# Minibinder design against a Streptomyces anti-sigma factor antagonist

The target was the anti-sigma factor antagonist from Streptomyces varsoviensis.

Target sequence: MGGGYHDGYATAPAGDLEYRAGSHLRLRTHATYGFTVAEPLGEIDIATVGEVRPLLDAVTEGPAPTLAVDLRATTFFDCAGLSLLSRLHNRITERGGRLYLVCDQPLTLRMLRIVGMDERLRPAPTLEAALARAS

Starting binder: MFEFLLRLLRRAISNSSPDRRYVRLLRRMPEEILRVVEHATDEDQVEDVSEIFFESLERIARRSGVDEGDFPGLSEVERRFFALAAARLRE

Predicted starting complex, target first:
């Protein structure tokens, strides 16, 4: 029985952050149960990965970062997005951390399988399922 | 189909001054797609990679206004893409 800790009287809400490029919201982050959750928004492609990668690097500074990336708010995810995830996974692993992936988009899941990243990232359809793997 | 989308891309971007950031991205895009198609093991996987590539091109074209003729290497990338896909499917 791993009880979910819910701070019903939170005196400091999770540190939600939003990052924009011009008028486009590119990333939201929040914290839950000791995880940083990063939610990229809109397109994650060769034109946008340069805006998102430094933000993901910033939230994974420090030792043993624990990050969940939730792709459900993305509207498009291409091969540059796969490279982004691979580099992020390597960065986190080098620091002794863990990366969890939330994704329910069939084409993105098939692309992960093509390059063998599905075995390493073990994408889950919901955040709850991804976090349940943390033991 | 690949050639058709490349012609569509050229038409979509030839009507305005290009954003140089997007021109550089369009030149680098084939490297990303070629790396992925090398892992495909059947025709359905090649089709999935092709679908993503074509949609990426269309989205970049909508954002950039790249001038006609800015992509002298696209024919070579096209040849390499189909050669890699064909080699993988024969194996």
């Amino acid at each position: 029985m791993g009880g979910g800790y819910h701070d019903g009287y939170a005196t400091a809400p999770a540190g939600d952050l939003e990052y924009r490029a011009g008028s486009h919201l590119r990333l939201r982050t929040h914290a839950t149960y000791g995880f940083t959750v990063a939610e990229p928004l809109g397109e994650i492609d060769i034109a946008t990965v340069g805006e998102v990668r430094p933000l993901l690097d910033a939230v994974t500074e420090g030792p043993a970062p624990t990050l969940a990336v939730d792709l459900r708010a993305t509207t498009f995810f291409d091969c540059a997005g796969l490279s982004l995830l691979s580099r992020l996974h390597n960065r986190i692993t080098e620091r002794g951390g863990r990366l969890y992936l939330v994704c329910d988009q069939p084409l993105t899941l098939r692309m992960l399988r093509i390059v063998g990243m599905d075995e390493r990232l073990r994408p889950a359809p919901t955040l709850e399922a991804a976090l349940a793997r943390a033991s | 189909m690949f050639e058709f989308l490349l012609r569509l891309l050229r038409r979509a971007i030839s009507n305005s001054s290009p954003d140089r950031r997007y021109v550089r991205l369009l030149r680098r895009m084939p490297e990303e797609i070629l790396r992925v198609v090398e892992h495909a093991t059947d025709e359905d996987q090649v089709e999935d990679v092709s679908e993503i590539f074509f949609e990426s091109l269309e989205r970049i074209a909508r954002r950039s206004g790249v001038d006609e003729g800015d992509f002298p290497g696209l024919s070579e990338v096209e040849r390499r893409f189909f050669a890699l896909a064909a080699a993988r499917l024969r194996e």

None of these binders was made or assayed, so every structure and binding effect is a prediction.

## The Ile46 loop of the target

The first mutant combined M29S and E68P. Binder Met29 had rested against target Ile46, while Glu68, in binder helix 4, had no steady target contact. The mutant ranked far lower than the start and could not be placed reliably on the target. Proline may have disrupted helix 4, though its effect was not isolated.

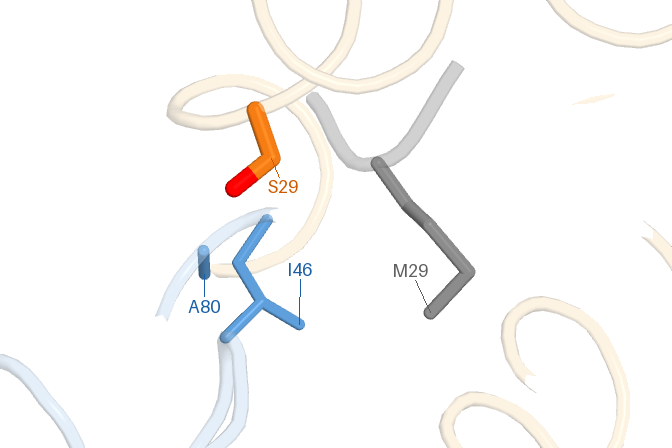
M29S overlaid on the earlier pose, with the old side chain gray, the new one orange, and target Ile46 and Ala80 blue. Each close-up shows one of several predicted models, with close polar atoms joined by dashes; the discussion ignores those that don't recur across predictions.

T41R, D44R and I60L came next. Of the residues replaced, only Ile60 had touched the target, at Ile46. Predicted affinity increased, and this mutant became the incumbent. Leu60 only grazed target Ile46 and Ala47, but binder Arg28, Glu32 and Arg63 gained contacts with target Ile46, Ala80 and Ala47, respectively. Neither new arginine engaged the target, so a subtle resettling of the helices may have been responsible.

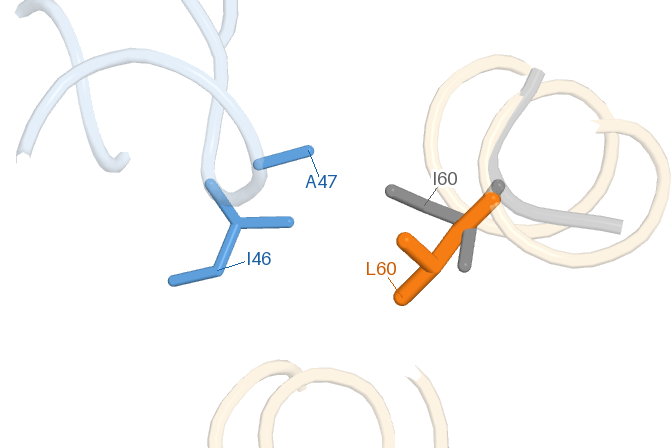
I60L beside target Ile46 and Ala47.

## The surface from Ile46 to Met111

I13F, E51R and I52V were tried together. Binder Ile13 had lain outside the interface, Glu51 had brushed target Leu107, and Ile52 had nestled among target Phe76, Asp78, Leu107 and Met111. The mutant ranked far lower, with no dependable binding mode. A bulky phenylalanine might have disturbed the binder's fold, but the cause was unresolved.

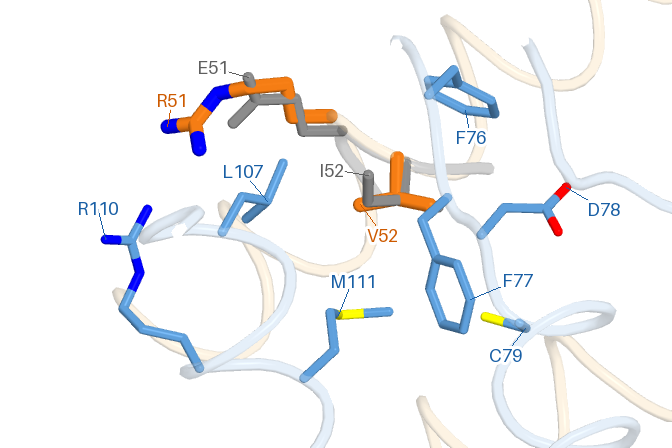
I52V and E51R with target Phe76, Asp78, Leu107, Arg110 and Met111.

Another mutant carried V36M, A40Y and R59I. Binder Val36 had contacted target Cys79, Leu82 and Val115, and Ala40 had just reached target Ile114. Binder Arg59 had formed a salt bridge with target Glu43 and lain against target Phe76. Predicted affinity decreased sharply, and no convincing complex emerged. Crowding by the larger side chains and loss of the salt bridge were both plausible causes.

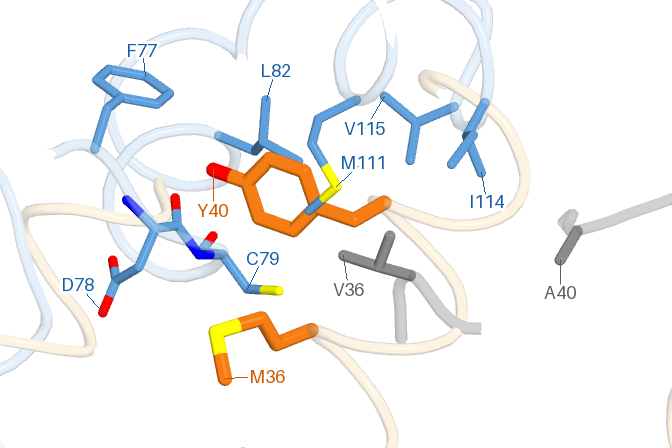
V36M and A40Y overlaid on the earlier pose, near target Cys79, Leu82, Ile114 and Val115.

R28E and F53L replaced an arginine that had leaned on target Ile46 and a phenylalanine without steady target contact. This pair ranked far lower than the incumbent, and its placement was uncertain. Binder Phe53 may have supported the fold, although the charge reversal could also have mattered.

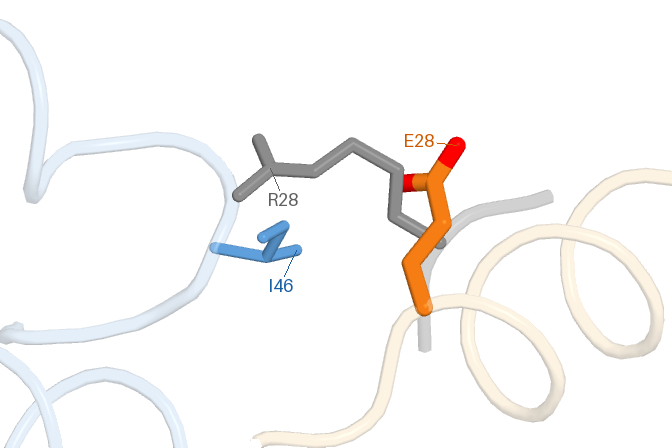
R28E beside target Ile46.

M29A and I52G shortened the methionine beside target Ile46 and removed the side chain contacting target Phe76, Asp78, Leu107 and Met111. A large decrease in predicted affinity followed, without a reliable pose. Glycine offers no side-chain packing and destabilizes helices, which made it the likelier cause.

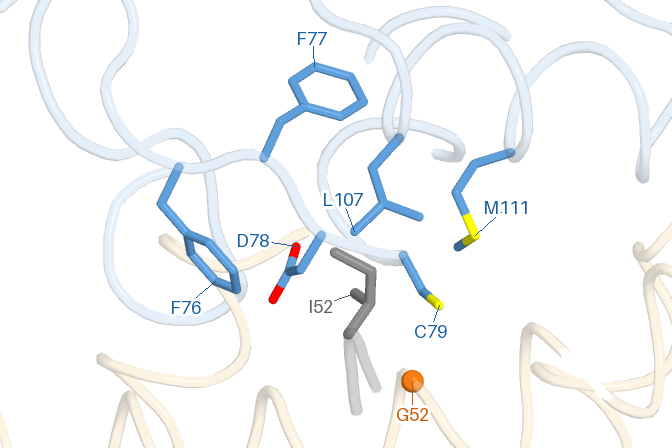
I52G overlaid on the earlier pose, among target Phe76, Asp78, Leu107 and Met111.

L25M, I33M and V36L exchanged hydrophobic residues along binder helix 2. Leu25 had met target Ile46 and Ala47, Ile33 had grazed target Cys79, and Val36 had sat against target Cys79, Leu82 and Val115. The mutant ranked far lower. Met25 kept the old contacts and Met33 pressed closer to target Cys79, but Leu36 only skimmed the valine's partners and target Met111 and Ile114. Binder Glu32 also lost target Ala80. The longer side chains may have prevented the helix from seating closely.

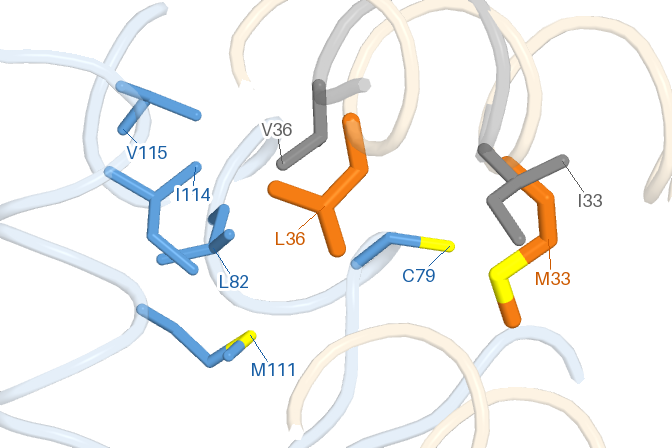
V36L and I33M with target Cys79, Leu82, Met111, Ile114 and Val115.

M1G and Y22F, both at positions without steady target contact, accompanied I52V, at the isoleucine between target Phe76 and Met111. Predicted affinity decreased. Val52 retained target Asp78, Leu107 and Met111 but no longer reached Phe76. Binder Val49 lost target Met111, and binder Arg63 lost its salt bridge to target Asp45. These losses apparently outweighed a new hydrogen bond from binder Arg21 to the target Ala47 backbone and new packing of binder Ser56 against target Asp78.

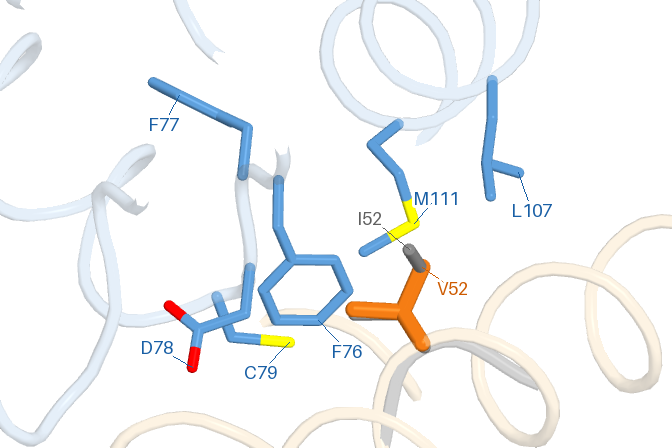
I52V among target Phe76, Asp78, Leu107 and Met111.

I52V was then combined with M29N, at the methionine touching target Ile46, and D70E, outside the interface. The ranking was essentially unchanged, and the incumbent stayed. Asn29 still met target Ile46, while Val52 again gave up only target Phe76. Both positions therefore seemed to tolerate smaller side chains.

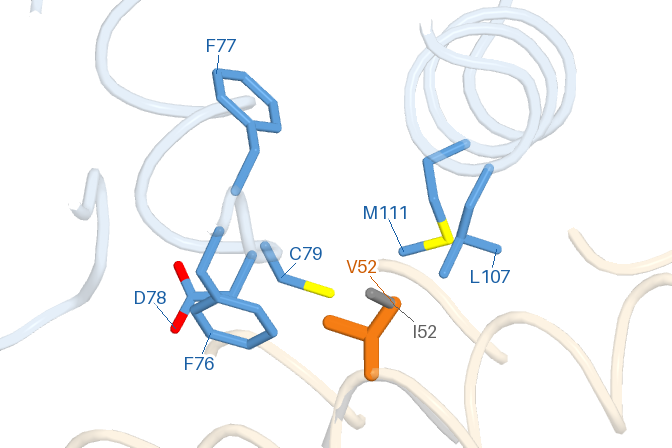
I52V with target Phe76 through Cys79, Leu107 and Met111.

## The polar rim

E32M, R59Q and L60M were introduced together. Binder Glu32 had touched target Ala80 and hydrogen-bonded to target Ser83, Arg59 had engaged target Glu43 and Phe76, and Leu60 had brushed target Ile46 and Ala47. The result ranked far lower and lacked a trustworthy pose. Methionine could not reproduce that hydrogen bond, nor glutamine the salt bridge, so lost polar pairing was a reasonable explanation.

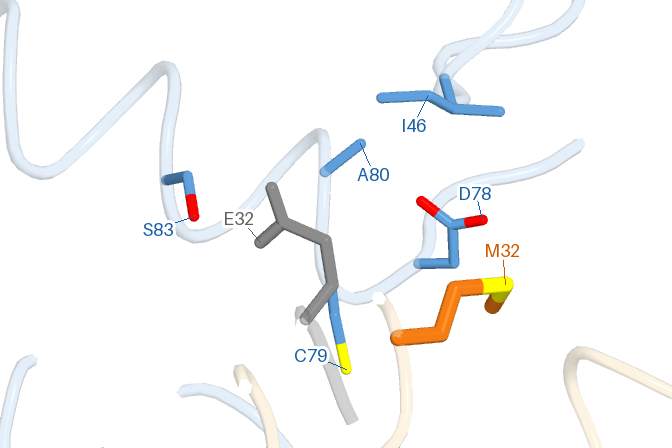
E32M near target Cys79, Ala80 and Ser83.

R28M, Q45Y and R59N altered the binder's contacts with target Ile46, with Ile114, and with Glu43 and Phe76, respectively. Predicted affinity decreased steeply, leaving the binding mode undefined. Short, neutral asparagine probably could not replace arginine opposite target Glu43, though the other mutations may have contributed.

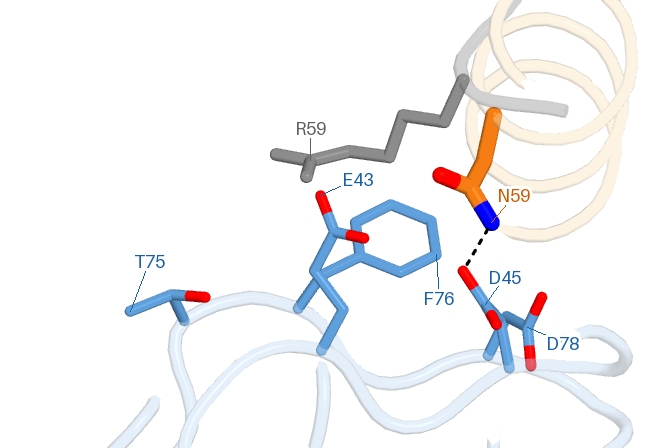
R59N near target Glu43, Asp45 and Phe76.

R41P changed a binder loop residue with no steady target contact, and R63F replaced an arginine that had bridged target Glu43 and Asp45 and touched Ala47. This mutant ranked far lower, and no credible complex was modelled. Phenylalanine would have left the acidic patch short of a positive partner, while proline might have distorted the loop.

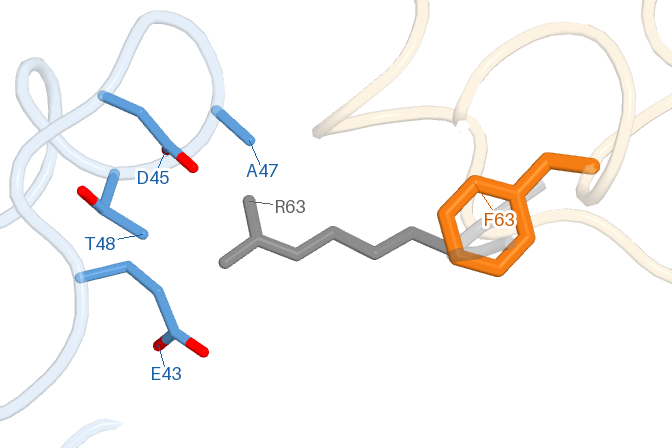
R63F overlaid on the earlier pose, beside target Glu43, Asp45, Ala47 and Thr48.

M29Y, D48Y and R59H followed. Binder Met29 had touched target Ile46, Asp48 had contacted target Leu107 and formed a salt bridge with target Arg110, and Arg59 had met target Glu43 and Phe76. Predicted affinity decreased greatly, with no settled pose. Removing salt bridges at both ends of the helix 3 interface was a likely cause, perhaps compounded by aromatic bulk.

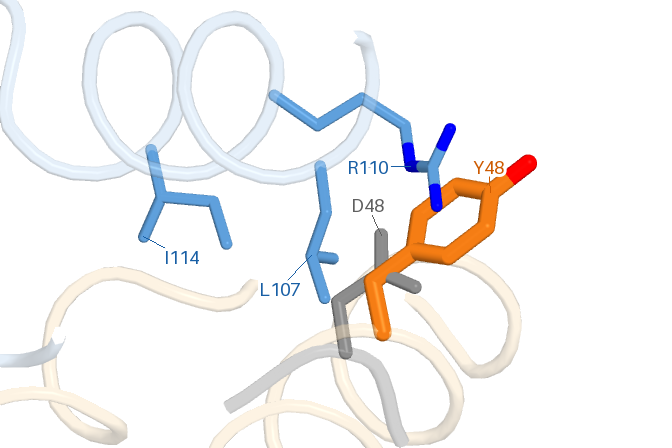
D48Y overlaid on the earlier pose, near target Leu107, Arg110 and Ile114.

## Binder helix 2 against target Ile46 and Cys79

M29S and I33A trimmed the side chains that had rested on target Ile46 and grazed target Cys79. The mutant ranked higher and became the incumbent. Ser29 and Ala33 preserved those contacts, and binder Ser56 gained packing against target Asp78. Less bulk may have let the binder settle closer. The result also pointed to E68P as the first mutant's problem.

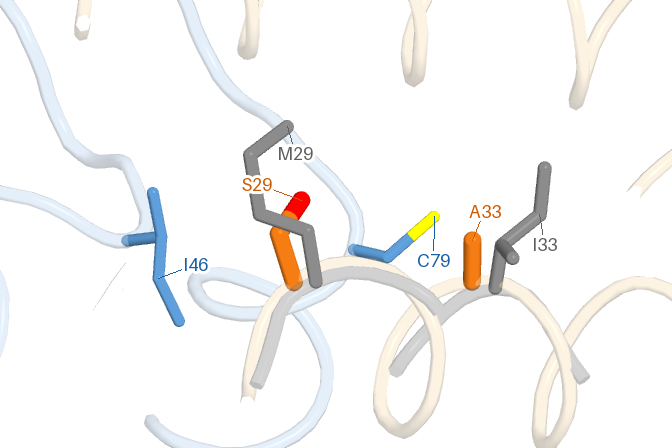
M29S and I33A with target Ile46 and Cys79.

On this background came R28E, V37A and R80V. Only Arg28 had steadily contacted the target, at Ile46. A large decrease in predicted affinity resulted, and the binder's position became uncertain. Target contacts offered little explanation, though the changes at binder positions 37 and 80 might have weakened the fold.

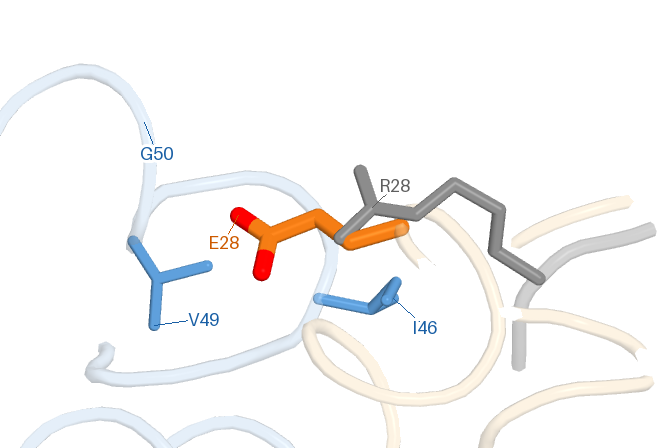
R28E overlaid on the earlier pose, near target Ile46, Val49 and Gly50.

R28E was also tried with P30V and I52V. Binder Arg28 had touched target Ile46, Pro30 had no steady target partner, and Ile52 had contacted target Phe76, Asp78, Leu107 and Met111. This combination ranked higher and was carried forward. Glu28 still lay against target Ile46, and Val52 kept all its partners except Phe76. With no contact gained, removing proline from helix 2 was a plausible but unisolated cause. Evidently neither R28E nor I52V was harmful in every setting.

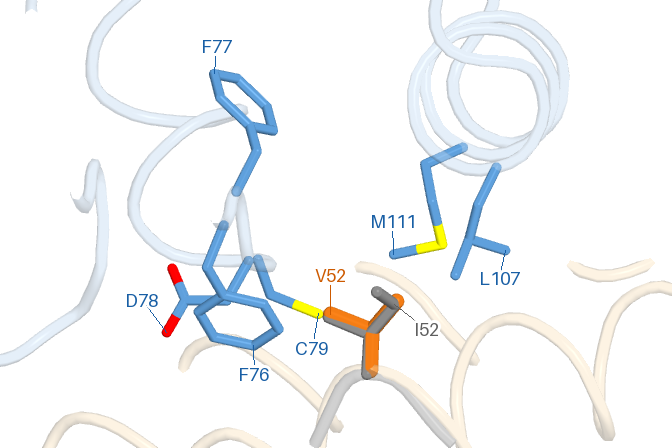
I52V against target Phe76, Asp78, Leu107 and Met111.

## Binder helix 3 beside target Leu107

E51R and E58I replaced two binder glutamates, the first lying against target Leu107 and the second without steady target contact. Predicted affinity increased, and both mutations were kept. Arg51 maintained the Leu107 contact but approached the like charge of target Arg110, so the contacts did not explain the gain. Reduced repulsion within the binder's acidic helix 3 was one possibility.

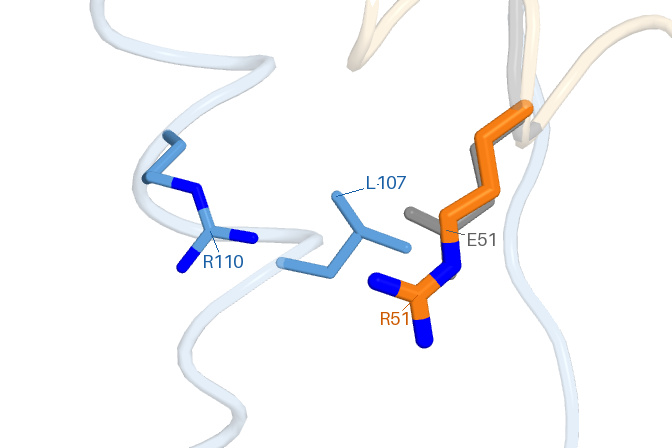
E51R beside target Leu107 and Arg110.

## The whole interface

That mutant was the best overall, ranking far higher than the start with a confidently predicted interface. It carried R28E, M29S, P30V, I33A, T41R, D44R, E51R, I52V, E58I and I60L.

Final binder: MFEFLLRLLRRAISNSSPDRRYVRLLRESVEEALRVVEHARDERQVEDVSRVFFESLIRLARRSGVDEGDFPGLSEVERRFFALAAARLRE

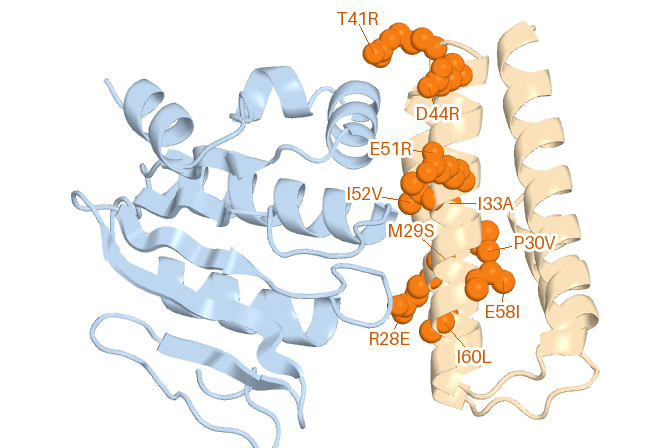
The final complex, with the target pale blue, the binder pale orange, and side chains that differ from the start as orange spheres.

The predictions favored compact hydrophobic residues at the center: binder Val36 against target Cys79, Leu82 and Val115, Val49 against target Met111, and valine or isoleucine at position 52 against target Leu107 and Met111. Small residues at binder positions 29 and 33 were favored as a pair, and target Ile46 accepted polar neighbors.

Around that center, the favored designs kept binder Arg59 and Arg63 facing target Glu43 and Asp45, and binder Asp48 paired with target Arg110. They also retained hydrogen bonds from binder Glu32 to target Ser83 and from binder Ser56 to target Asp78.

The predictions disfavored mutants that removed those charged partners, enlarged position 36, put glycine at 52 or introduced proline. Changing hydrophobic residues outside the interface, at binder positions 13, 37 and 53, also looked risky. Because every mutant carried several mutations, these preferences for single positions remained inferences.